# Fitting an antibody to an acidic loop and a partly nonpolar helix

This site poses two chemical problems at once. A loop carries adjacent glutamates whose charges are costly to bury, while a nearby helix mixes polar side chains with exposed hydrocarbon. The target is the HD domain of ribonuclease Y 1 from Levilactobacillus brevis, and the binder is an antibody Fv. All structures and binding changes are computed, not measured in the lab.

Target sequence: ALAHSIEVAKITGVLAAELGEDVTLAKRAGLLHDIGRAAEHEDDNSYITTGMELTKKYRESSVVVNAIAAQAEETAAQSVIAELVSTADIISAT

Starting design: VH: QVQLQQSGPRLVRPSQTLSLTCAISGDLYWILTYYYSWIRQSPSRGLEWLGRTSPLPILPNDYAVSVKSRITVNPDTSRNQFTLQLNSVTPEDTALYYCARSRIKSPSGAFLYWGQGTLVTVSS VL: QSALTQPASVSGSPGQSITISCTGTSSDIGDGNYVSWYQQHPDKAPKVLLYDDSDRASGVSSRFSGSKSGNTASLTISGLQAEDQADYHCSSLASDNTLVFGGGTKLTVL

Here is the predicted structure of the unmutated complex.
Amino acid sequence: ALAHSIEVAKITGVLAAELGEDVTLAKRAGLLHDIGRAAEHEDDNSYITTGMELTKKYRESSVVVNAIAAQAEETAAQSVIAELVSTADIISAT
Amino acid sequence: QVQLQQSGPRLVRPSQTLSLTCAISGDLYWILTYYYSWIRQSPSRGLEWLGRTSPLPILPNDYAVSVKSRITVNPDTSRNQFTLQLNSVTPEDTALYYCARSRIKSPSGAFLYWGQGTLVTVSS
Amino acid sequence: QSALTQPASVSGSPGQSITISCTGTSSDIGDGNYVSWYQQHPDKAPKVLLYDDSDRASGVSSRFSGSKSGNTASLTISGLQAEDQADYHCSSLASDNTLVFGGGTKLTVL
């Protein structure tokens, strides 16, 4: 879990650098994208909803919050960084 | 708003290759996080998923066992399109063909967007 | 022959509830597999109703609900309306990463 989040952060950062995006923000979005999986609070709340709530509670950028939200089937990425996090997540899983 | 627009011939002769194209519009941030599938429908077999591709070269294509020996699905990312090639067709390949899009990370692989459909007849 | 089995037809009267089943093998529709449901009116492409077993697609009425137990998924339509008359298809992402469909169910609203 942590190793995966670190890998996604690194890949997102590389992609952001190539595209001229904010590398620090991209790495942070990648690192935090699965934060809701770390919560032991289980049950009908998805890890996506939990991660959005945690990152809002701790006042993370809306870019980070949307990168988490965009993991849901029908929620659109609202930034290039959110798309890069999703792409990095796929790459990491292979 | 995302649209999938299909094109290709409506009549193909037996033993030839059926070729169809699906063009994707309305999405600025493409397309790297999606699978693109071909699905066909006939009265005798209902809906039948044929195969899928993605623009990420690291991901393999997946094909239905029934057509795996004859099918190729390819992305054309420069034109924001993907194609179907089905070789050695017979009249049993006559069907209404759809292209469709799903998220790579979708647990159900649900197809949230569908093309308009192309009726392809395989006949002499 | 379809990998998933659905009844060929189902009927109901306006205001009633109906349920359409979708059954297959554990590798096609078992505990590790998730189901989607599509509505298809004549001469139209299928339209997603539900995904991930029970999640309703945007714009779909709460009269449509889904569940899955064992190797069987169910679509329930409550408060049946004339416009619900259509074909309904289930689909699953099978364990071998292929998509499989049911044979379809024709719903007639009496």
């Amino acid at each position: 879990a942590l190793a995966h989040s670190i890998e996604v952060a690194k890949i997102t950062g590389v992609l952001a650098a190539e595209l001229g995006e904010d590398v620090t923000l991209a790495k942070r979005a990648g690192l935090l994208h699965d934060i809701g999986r770390a919560a032991e609070h289980e049950d009908d709340n998805s890890y996506i909803t939990t991660g959005m709530e945690l990152t809002k509670k701790y006042r993370e950028s809306s870019v980070v919050v949307n990168a988490i939200a965009a993991q849901a089937e029908e929620t659109a990425a609202q930034s290039v960084i959110a798309e890069l996090v999703s792409t990095a997540d796929i790459i990491s899983a292979t | 708003q995302v649209q999938l627009q299909q094109s290709g011939p409506r009549l193909v002769r037996p033993s030839q290759t059926l070729s169809l194209t699906c063009a994707i519009s309305g999405d600025l941030y493409w397309i790297l996080t999606y699978y693109y599938s071909w699905i066909r429908q006939s009265p005798s077999r209902g809906l039948e998923w044929l195969g899928r591709t993605s623009p990420l070269p690291i991901l393999p294509n997946d094909y239905a066992v029934s057509v795996k020996s004859r099918i190729t699905v390819n992305p054309d990312t420069s034109r924001n399109q993907f194609t179907l090639q089905l070789n050695s067709v017979t009249p049993e390949d006559t069907a209404l063909y759809y292209c469709a899009r799903s998220r790579i990370k979708s647990p159900s692989g649900a197809f949230l967007y569908w093309g308009q459909g192309t009726l392809v007849t395989v006949s002499s | 022959q379809s990998a998933l089995t659905q009844p060929a037809s189902v009927s109901g009267s306006p205001g009633q509830s109906i349920t359409i089943s979708c059954t297959g093998t554990s590798s096609d529709i078992g505990d590790g597999n998730y189901v989607s449901w599509y509505q298809q009116h004549p001469d139209k492409a299928p339209k997603v109703l539900l995904y991930d077993d029970s999640d309703r697609a945007s714009g779909v009425s709460s009269r449509f609900s889904g569940s899955k137990s064992g190797n069987t998924a169910s679509l329930t339509i409550s408060g049946l309306q004339a416009e619900d008359q259509a074909d309904y298809h289930c689909s699953s992402l099978a364990s071998d990463n292929t998509l499989v469909f049911g044979g379809g169910t024709k719903l007639t609203v009496l």

The prefixes H: and L: mark the binder's heavy and light chains, and unprefixed residues belong to the target. Numbering is sequential along each chain, not by an antibody scheme. Each trial modifies the current lead, initially the starting design.

## 1. L:Tyr51→Ile

Framework residue L:Tyr51 rests against Glu73 and Glu74 in the target's loop and hydrogen-bonds to Glu74. Can you tell whether isoleucine improves predicted affinity?

Result: No, predicted affinity drops sharply, and the substitution is discarded. The variant cannot be placed reliably on the target. Isoleucine lacks both the ring and the hydroxyl, and either loss could matter.

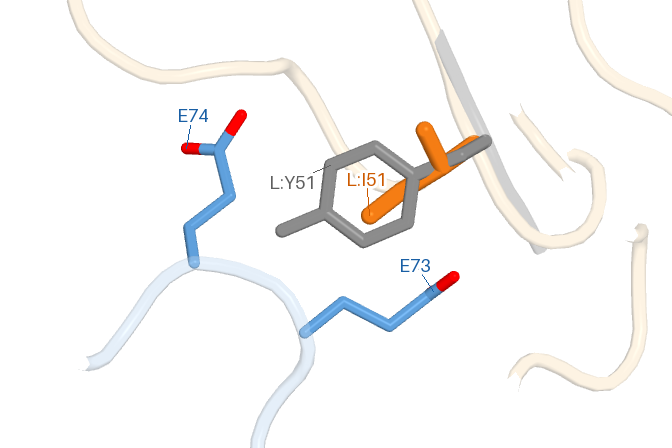
L:Tyr51→Ile beside Glu73 and Glu74, with the old side chain gray, the new one orange and target residues blue. The close-ups each come from a single predicted structure, whose polar contacts are dashed; a bond that most other predictions lack is treated as absent in the text.

## 2. H:Tyr29→Arg/L:Ser58→His

H:Tyr29 in CDR-H1 lies against helical Glu83, and the backbone of L:Ser58 in CDR-L2 hydrogen-bonds to Glu74. Does this variant outperform the current lead at binding?

Result: No, it is predicted to underperform badly, so the lead stays. No dependable binding geometry emerges to explain the loss, and neither substitution can be blamed alone.

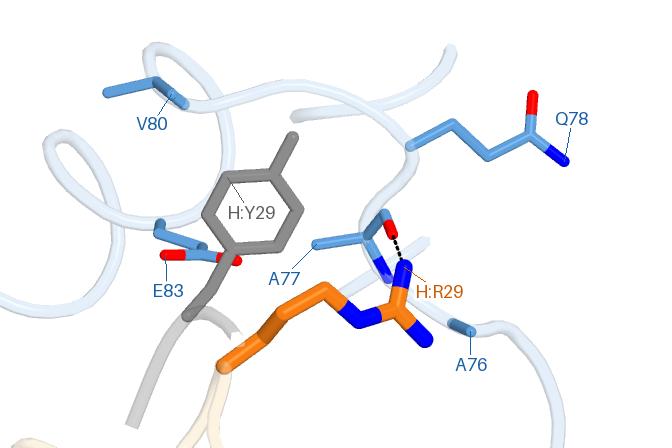
H:Tyr29→Arg with Ala76, Ala77, Gln78, Val80 and Glu83.

## 3. H:Ser106→Tyr/H:Leu112→Asp

In CDR-H3, H:Ser106 hydrogen-bonds to Glu73 and H:Leu112 leans on Glu74. What happens to binding with both substitutions?

Result: Modelled binding deteriorates greatly, and the pair is set aside. The new contacts are uncertain. Aspartate may repel the acidic loop, or tyrosine may crowd the space that serine occupies.

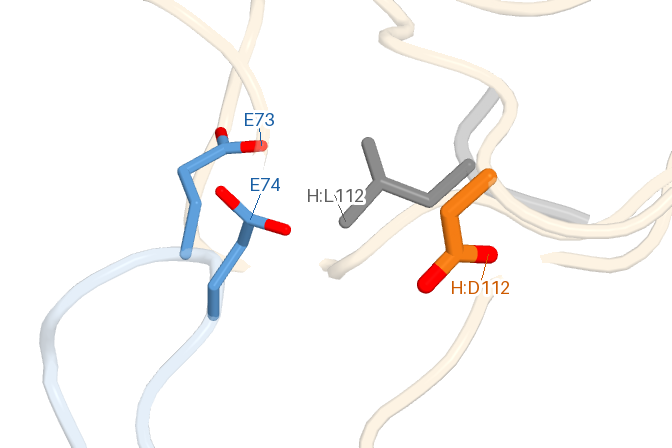
H:Leu112→Asp near Glu73 and Glu74, with the variant overlaid on the earlier design's pose.

## 4. H:Leu59→His

H:Leu59 in CDR-H2 only grazes Ile90 and Thr94. If the current lead acquires histidine here, which way does binding move?

Result: Steeply downward in the prediction, leaving the lead unchanged. The complex has no trustworthy arrangement. A polar ring may suit the nonpolar Ile90 poorly, although such light contact hardly explains so large a loss.

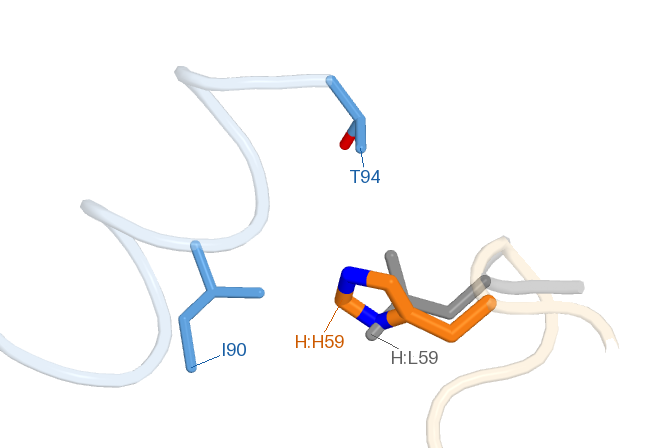
H:Leu59→His beside Ile90 and Thr94.

## 5. L:Ala57→Pro

L:Ala57 in CDR-L2 brushes Glu74. Does proline represent an improvement in binding?

Result: No, it is a predicted regression and is not kept. Proline also brushes Glu74, and L:Ser58 gains a hydrogen bond to that glutamate, but H:Leu112 loses its packing there. Proline's rigidity may shift how the two chains meet the loop.

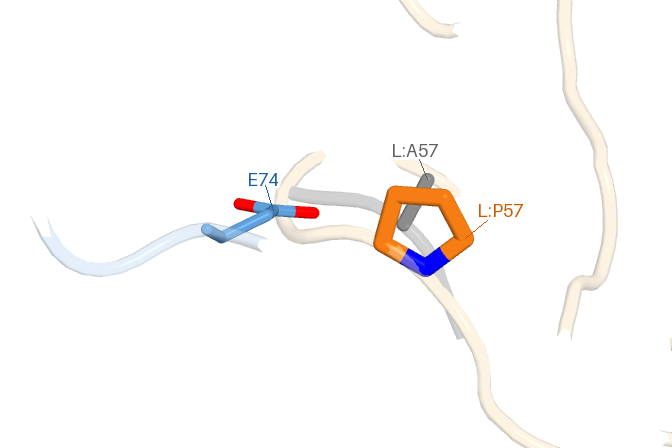
L:Ala57→Pro next to Glu74.

## 6. H:Leu56→Asn

H:Leu56 in CDR-H2 sits against Ile90 on the helix. Would you expect asparagine to improve affinity?

Result: No, computed affinity falls a long way, and leucine stays. No reliable bound structure results. A polar amide is probably a poor replacement for hydrocarbon against isoleucine.

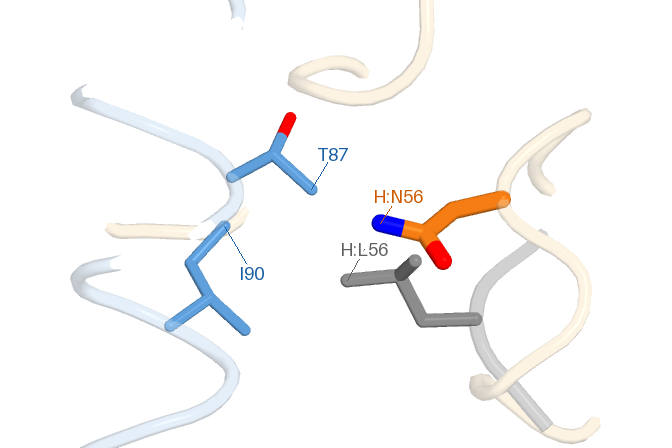
H:Leu56→Asn with Thr87 and Ile90.

## 7. H:Leu112→Ala/L:Asp55→Asn

H:Leu112 contacts Glu74, while L:Asp55 in CDR-L2 has no consistent target partner. Does this variant bind better than the current lead?

Result: No, it is predicted to do far worse and is dropped. Its placement is unresolved. Alanine may be too short to cover Glu74, but that effect cannot be separated from removing the aspartate's charge.

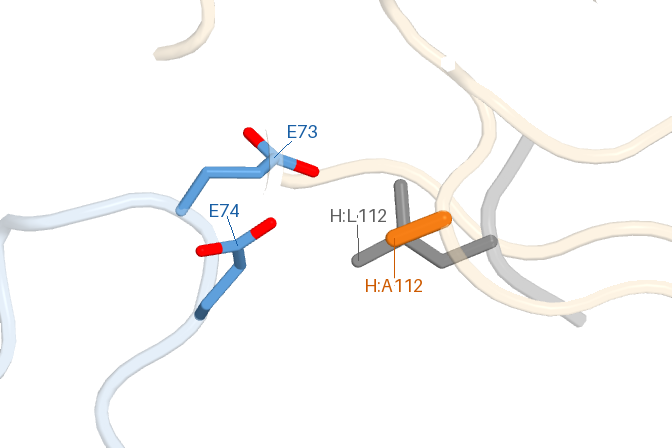
H:Leu112→Ala near Glu73 and Glu74.

## 8. H:Ile104→Leu

H:Ile104 in CDR-H3 presses against Ile90. What happens to binding when the binder carries its isomer, leucine?

Result: Predicted binding deteriorates severely, so isoleucine remains. The variant's contacts cannot be trusted. Since size and hydrophobicity hardly change, the position of the side-chain branch probably matters.

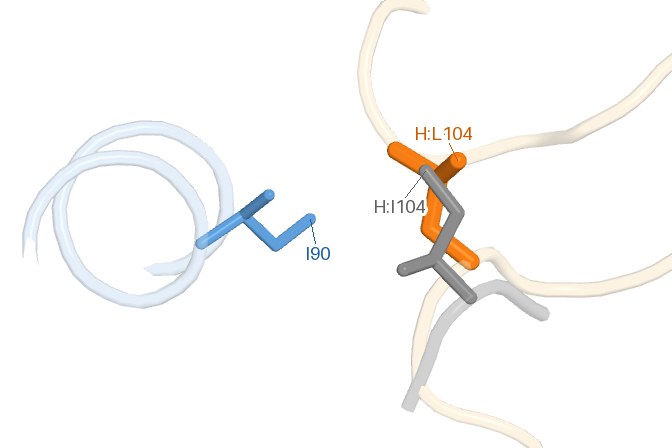
H:Ile104→Leu beside Ile90.

## 9. H:Arg103→His

H:Arg103 in CDR-H3 hydrogen-bonds to the backbone of Ala70 and lies along Glu73. Supposing the current lead takes histidine instead, where does binding go?

Result: Far downward, by the computation, and the lead holds. No clear binding mode appears. Histidine is shorter and mostly neutral, so it may fail to reach the backbone oxygen or attract the acidic loop.

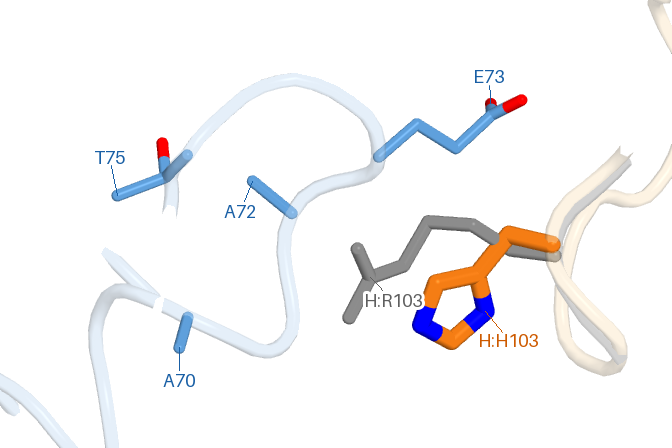
H:Arg103→His with Ala70, Ala72, Glu73 and Thr75.

## 10. H:Arg103→Lys

The same arginine, touching Ala70 and Glu73, now becomes lysine. Is this an improvement in binding?

Result: Yes, a predicted improvement, and the variant becomes the current lead. H:Lys103 hydrogen-bonds to the backbones of Ala70, Ala72 and Thr75 while staying against Glu73. In CDR-H1, H:Thr33 gains a hydrogen bond to Glu83. Lysine retains length and charge, and its compact ammonium tip probably fits among the carbonyls better than arginine's broad, flat end.

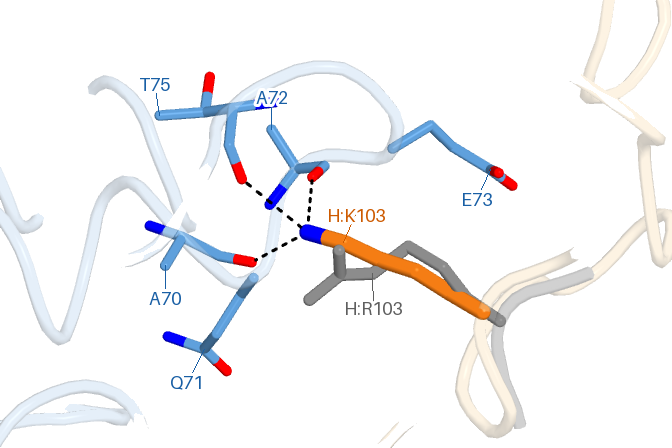
H:Arg103→Lys with Ala70, Gln71, Ala72, Glu73 and Thr75.

## 11. H:Ile31→Gly

H:Ile31 in CDR-H1 rests on Glu83. Can you say whether glycine improves predicted affinity?

Result: Yes, predicted affinity improves, and glycine is carried forward. H:Gly31 only skims Glu83, but H:Tyr29 gains packing there, H:Trp30 reaches Leu19, and the H:Leu32 backbone hydrogen-bonds to Glu83. H:Thr33 loses its bond to that glutamate. Removing a branched side chain probably lets the binder's loop settle closer to the helix.

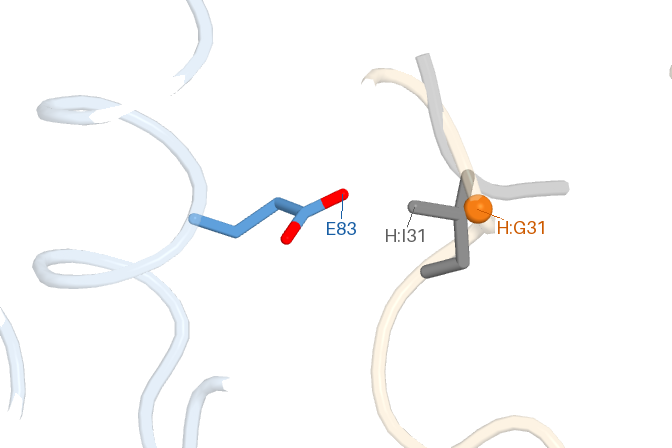
H:Ile31→Gly next to Glu83.

## 12. H:Tyr29→Leu/H:Pro107→Lys

H:Tyr29 now contacts Ala77, Gln78, Ser79, Val80 and Glu83, and hydrogen-bonds to the Gln78 backbone. H:Pro107 in CDR-H3 grazes Glu73. Does this variant outperform the current lead?

Result: Yes, it is predicted to outperform the lead and replaces it. H:Leu29 gives up Gln78 but keeps the other partners, while H:Lys107 only brushes Asn45 and Glu73. The backbones of H:Trp30 and H:Gly31 gain hydrogen bonds to Glu83, and H:Leu32 packs against it. Leucine may let CDR-H1 close around the carboxylate, and lysine may complement the acidic loop, but neither effect is isolated.

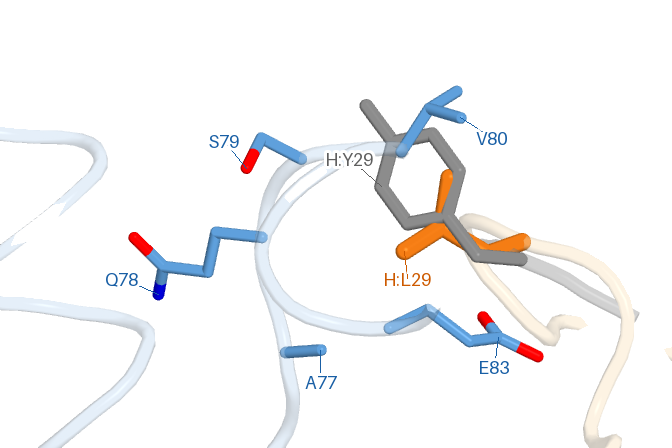
H:Tyr29→Leu with Ala77, Gln78, Ser79, Val80 and Glu83.

## 13. H:Leu59→Tyr

In the current lead, H:Leu59 nestles against Ile90. What happens to binding with tyrosine here?

Result: Computed binding deteriorates sharply, and leucine is retained. Tyrosine still contacts Ile90, but H:Leu56 no longer packs there. The ring may displace its neighbour. Together with the histidine variant, this suggests that polar aromatic groups fit this position poorly.

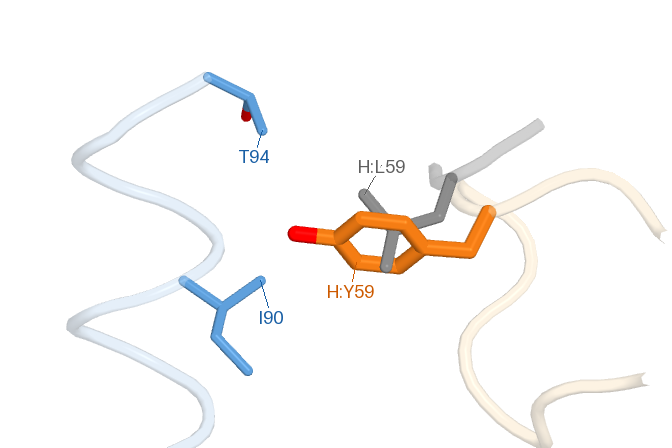
H:Leu59→Tyr beside Ile90 and Thr94.

## 14. H:Thr33→Asn/H:Leu112→Trp

H:Thr33 touches Ser86 and Ile90, and H:Leu112 now covers Glu73 and Glu74. If the current lead acquires both substitutions, which direction does binding take?

Result: Downward, as modelled, so neither is kept. H:Asn33 hydrogen-bonds to the side chains and backbones of Glu83 and Thr87, and H:Trp112 adds a hydrogen bond to Glu73. H:Leu28 gains packing with Ser79 and Glu83. However, H:Leu29 loses Ala77 and Ser79, H:Trp30 loses Leu19, and H:Asp27 approaches the like-charged Glu83. This rearrangement may cost more than the new bonds repay, though either substitution could be responsible.

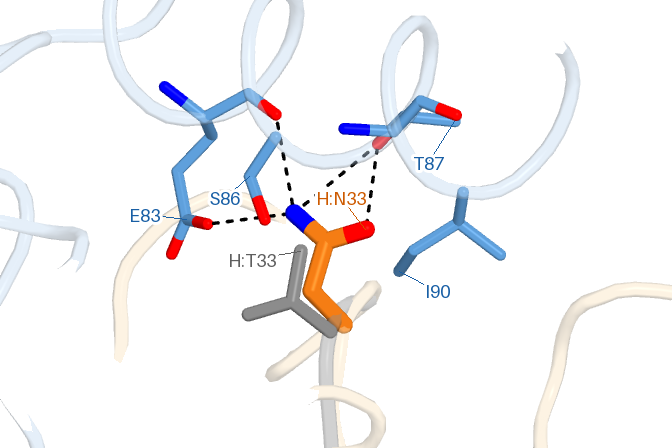
H:Thr33→Asn with Glu83, Ser86, Thr87 and Ile90.

## 15. H:Trp30→Leu

H:Trp30 in CDR-H1 lies against Leu19, Val80 and Glu83, and its backbone hydrogen-bonds to Glu83. Does leucine bring an improvement in binding?

Result: No, predicted binding is about the same, and the lead is unchanged. The backbone bond survives, but the ring's packing disappears and H:Leu29 loses Glu83, while H:Ile58 gains contact with Thr94. The backbone may matter more here than the ring, or the new contact may compensate.

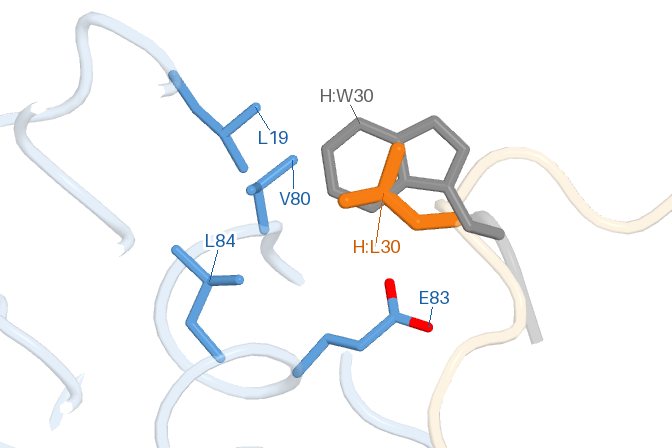
H:Trp30→Leu with Leu19, Val80, Glu83 and Leu84.

## What the predictions favor

The best design carries H:Tyr29→Leu/H:Ile31→Gly/H:Arg103→Lys/H:Pro107→Lys. It is predicted to bind far better than the start, through a confidently modelled interface.

Final design: VH: QVQLQQSGPRLVRPSQTLSLTCAISGDLLWGLTYYYSWIRQSPSRGLEWLGRTSPLPILPNDYAVSVKSRITVNPDTSRNQFTLQLNSVTPEDTALYYCARSKIKSKSGAFLYWGQGTLVTVSS VL: QSALTQPASVSGSPGQSITISCTGTSSDIGDGNYVSWYQQHPDKAPKVLLYDDSDRASGVSSRFSGSKSGNTASLTISGLQAEDQADYHCSSLASDNTLVFGGGTKLTVL

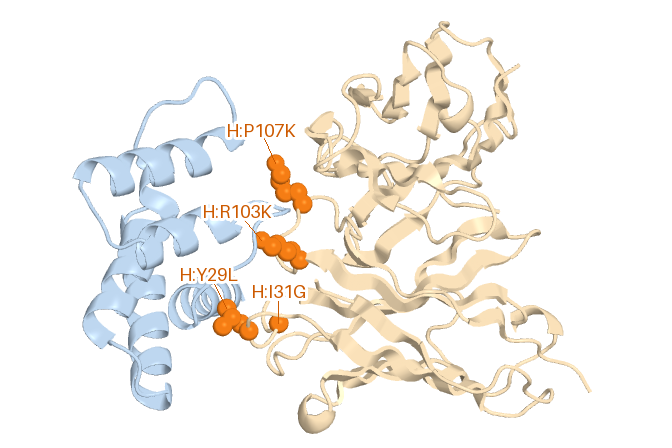
The whole final complex, with the target pale blue, the binder pale orange and side chains that differ from the start as orange spheres.

At the acidic loop, the predictions favor a long, compact-tipped cation, H:Lys103, among the backbone carbonyls, and the ring and hydroxyl of L:Tyr51 beside Glu74. Small, polar H:Ser106 and nonpolar H:Leu112 complete this patch, though they are tested only in paired substitutions.

At Glu83, they favor backbone hydrogen bonds from CDR-H1, with H:Gly31 apparently making room. H:Leu29 packs alongside, with a benefit shown only together with H:Lys107, and H:Trp30 tolerates replacement by leucine. Around Ile90, they favor closely fitted aliphatic side chains: H:Leu56, H:Leu59 and H:Ile104.

The predictions argue against polar groups, rings or altered branching in that cluster, against histidine in place of the cation, and against adding hydrogen bonds at the expense of neighbouring packing.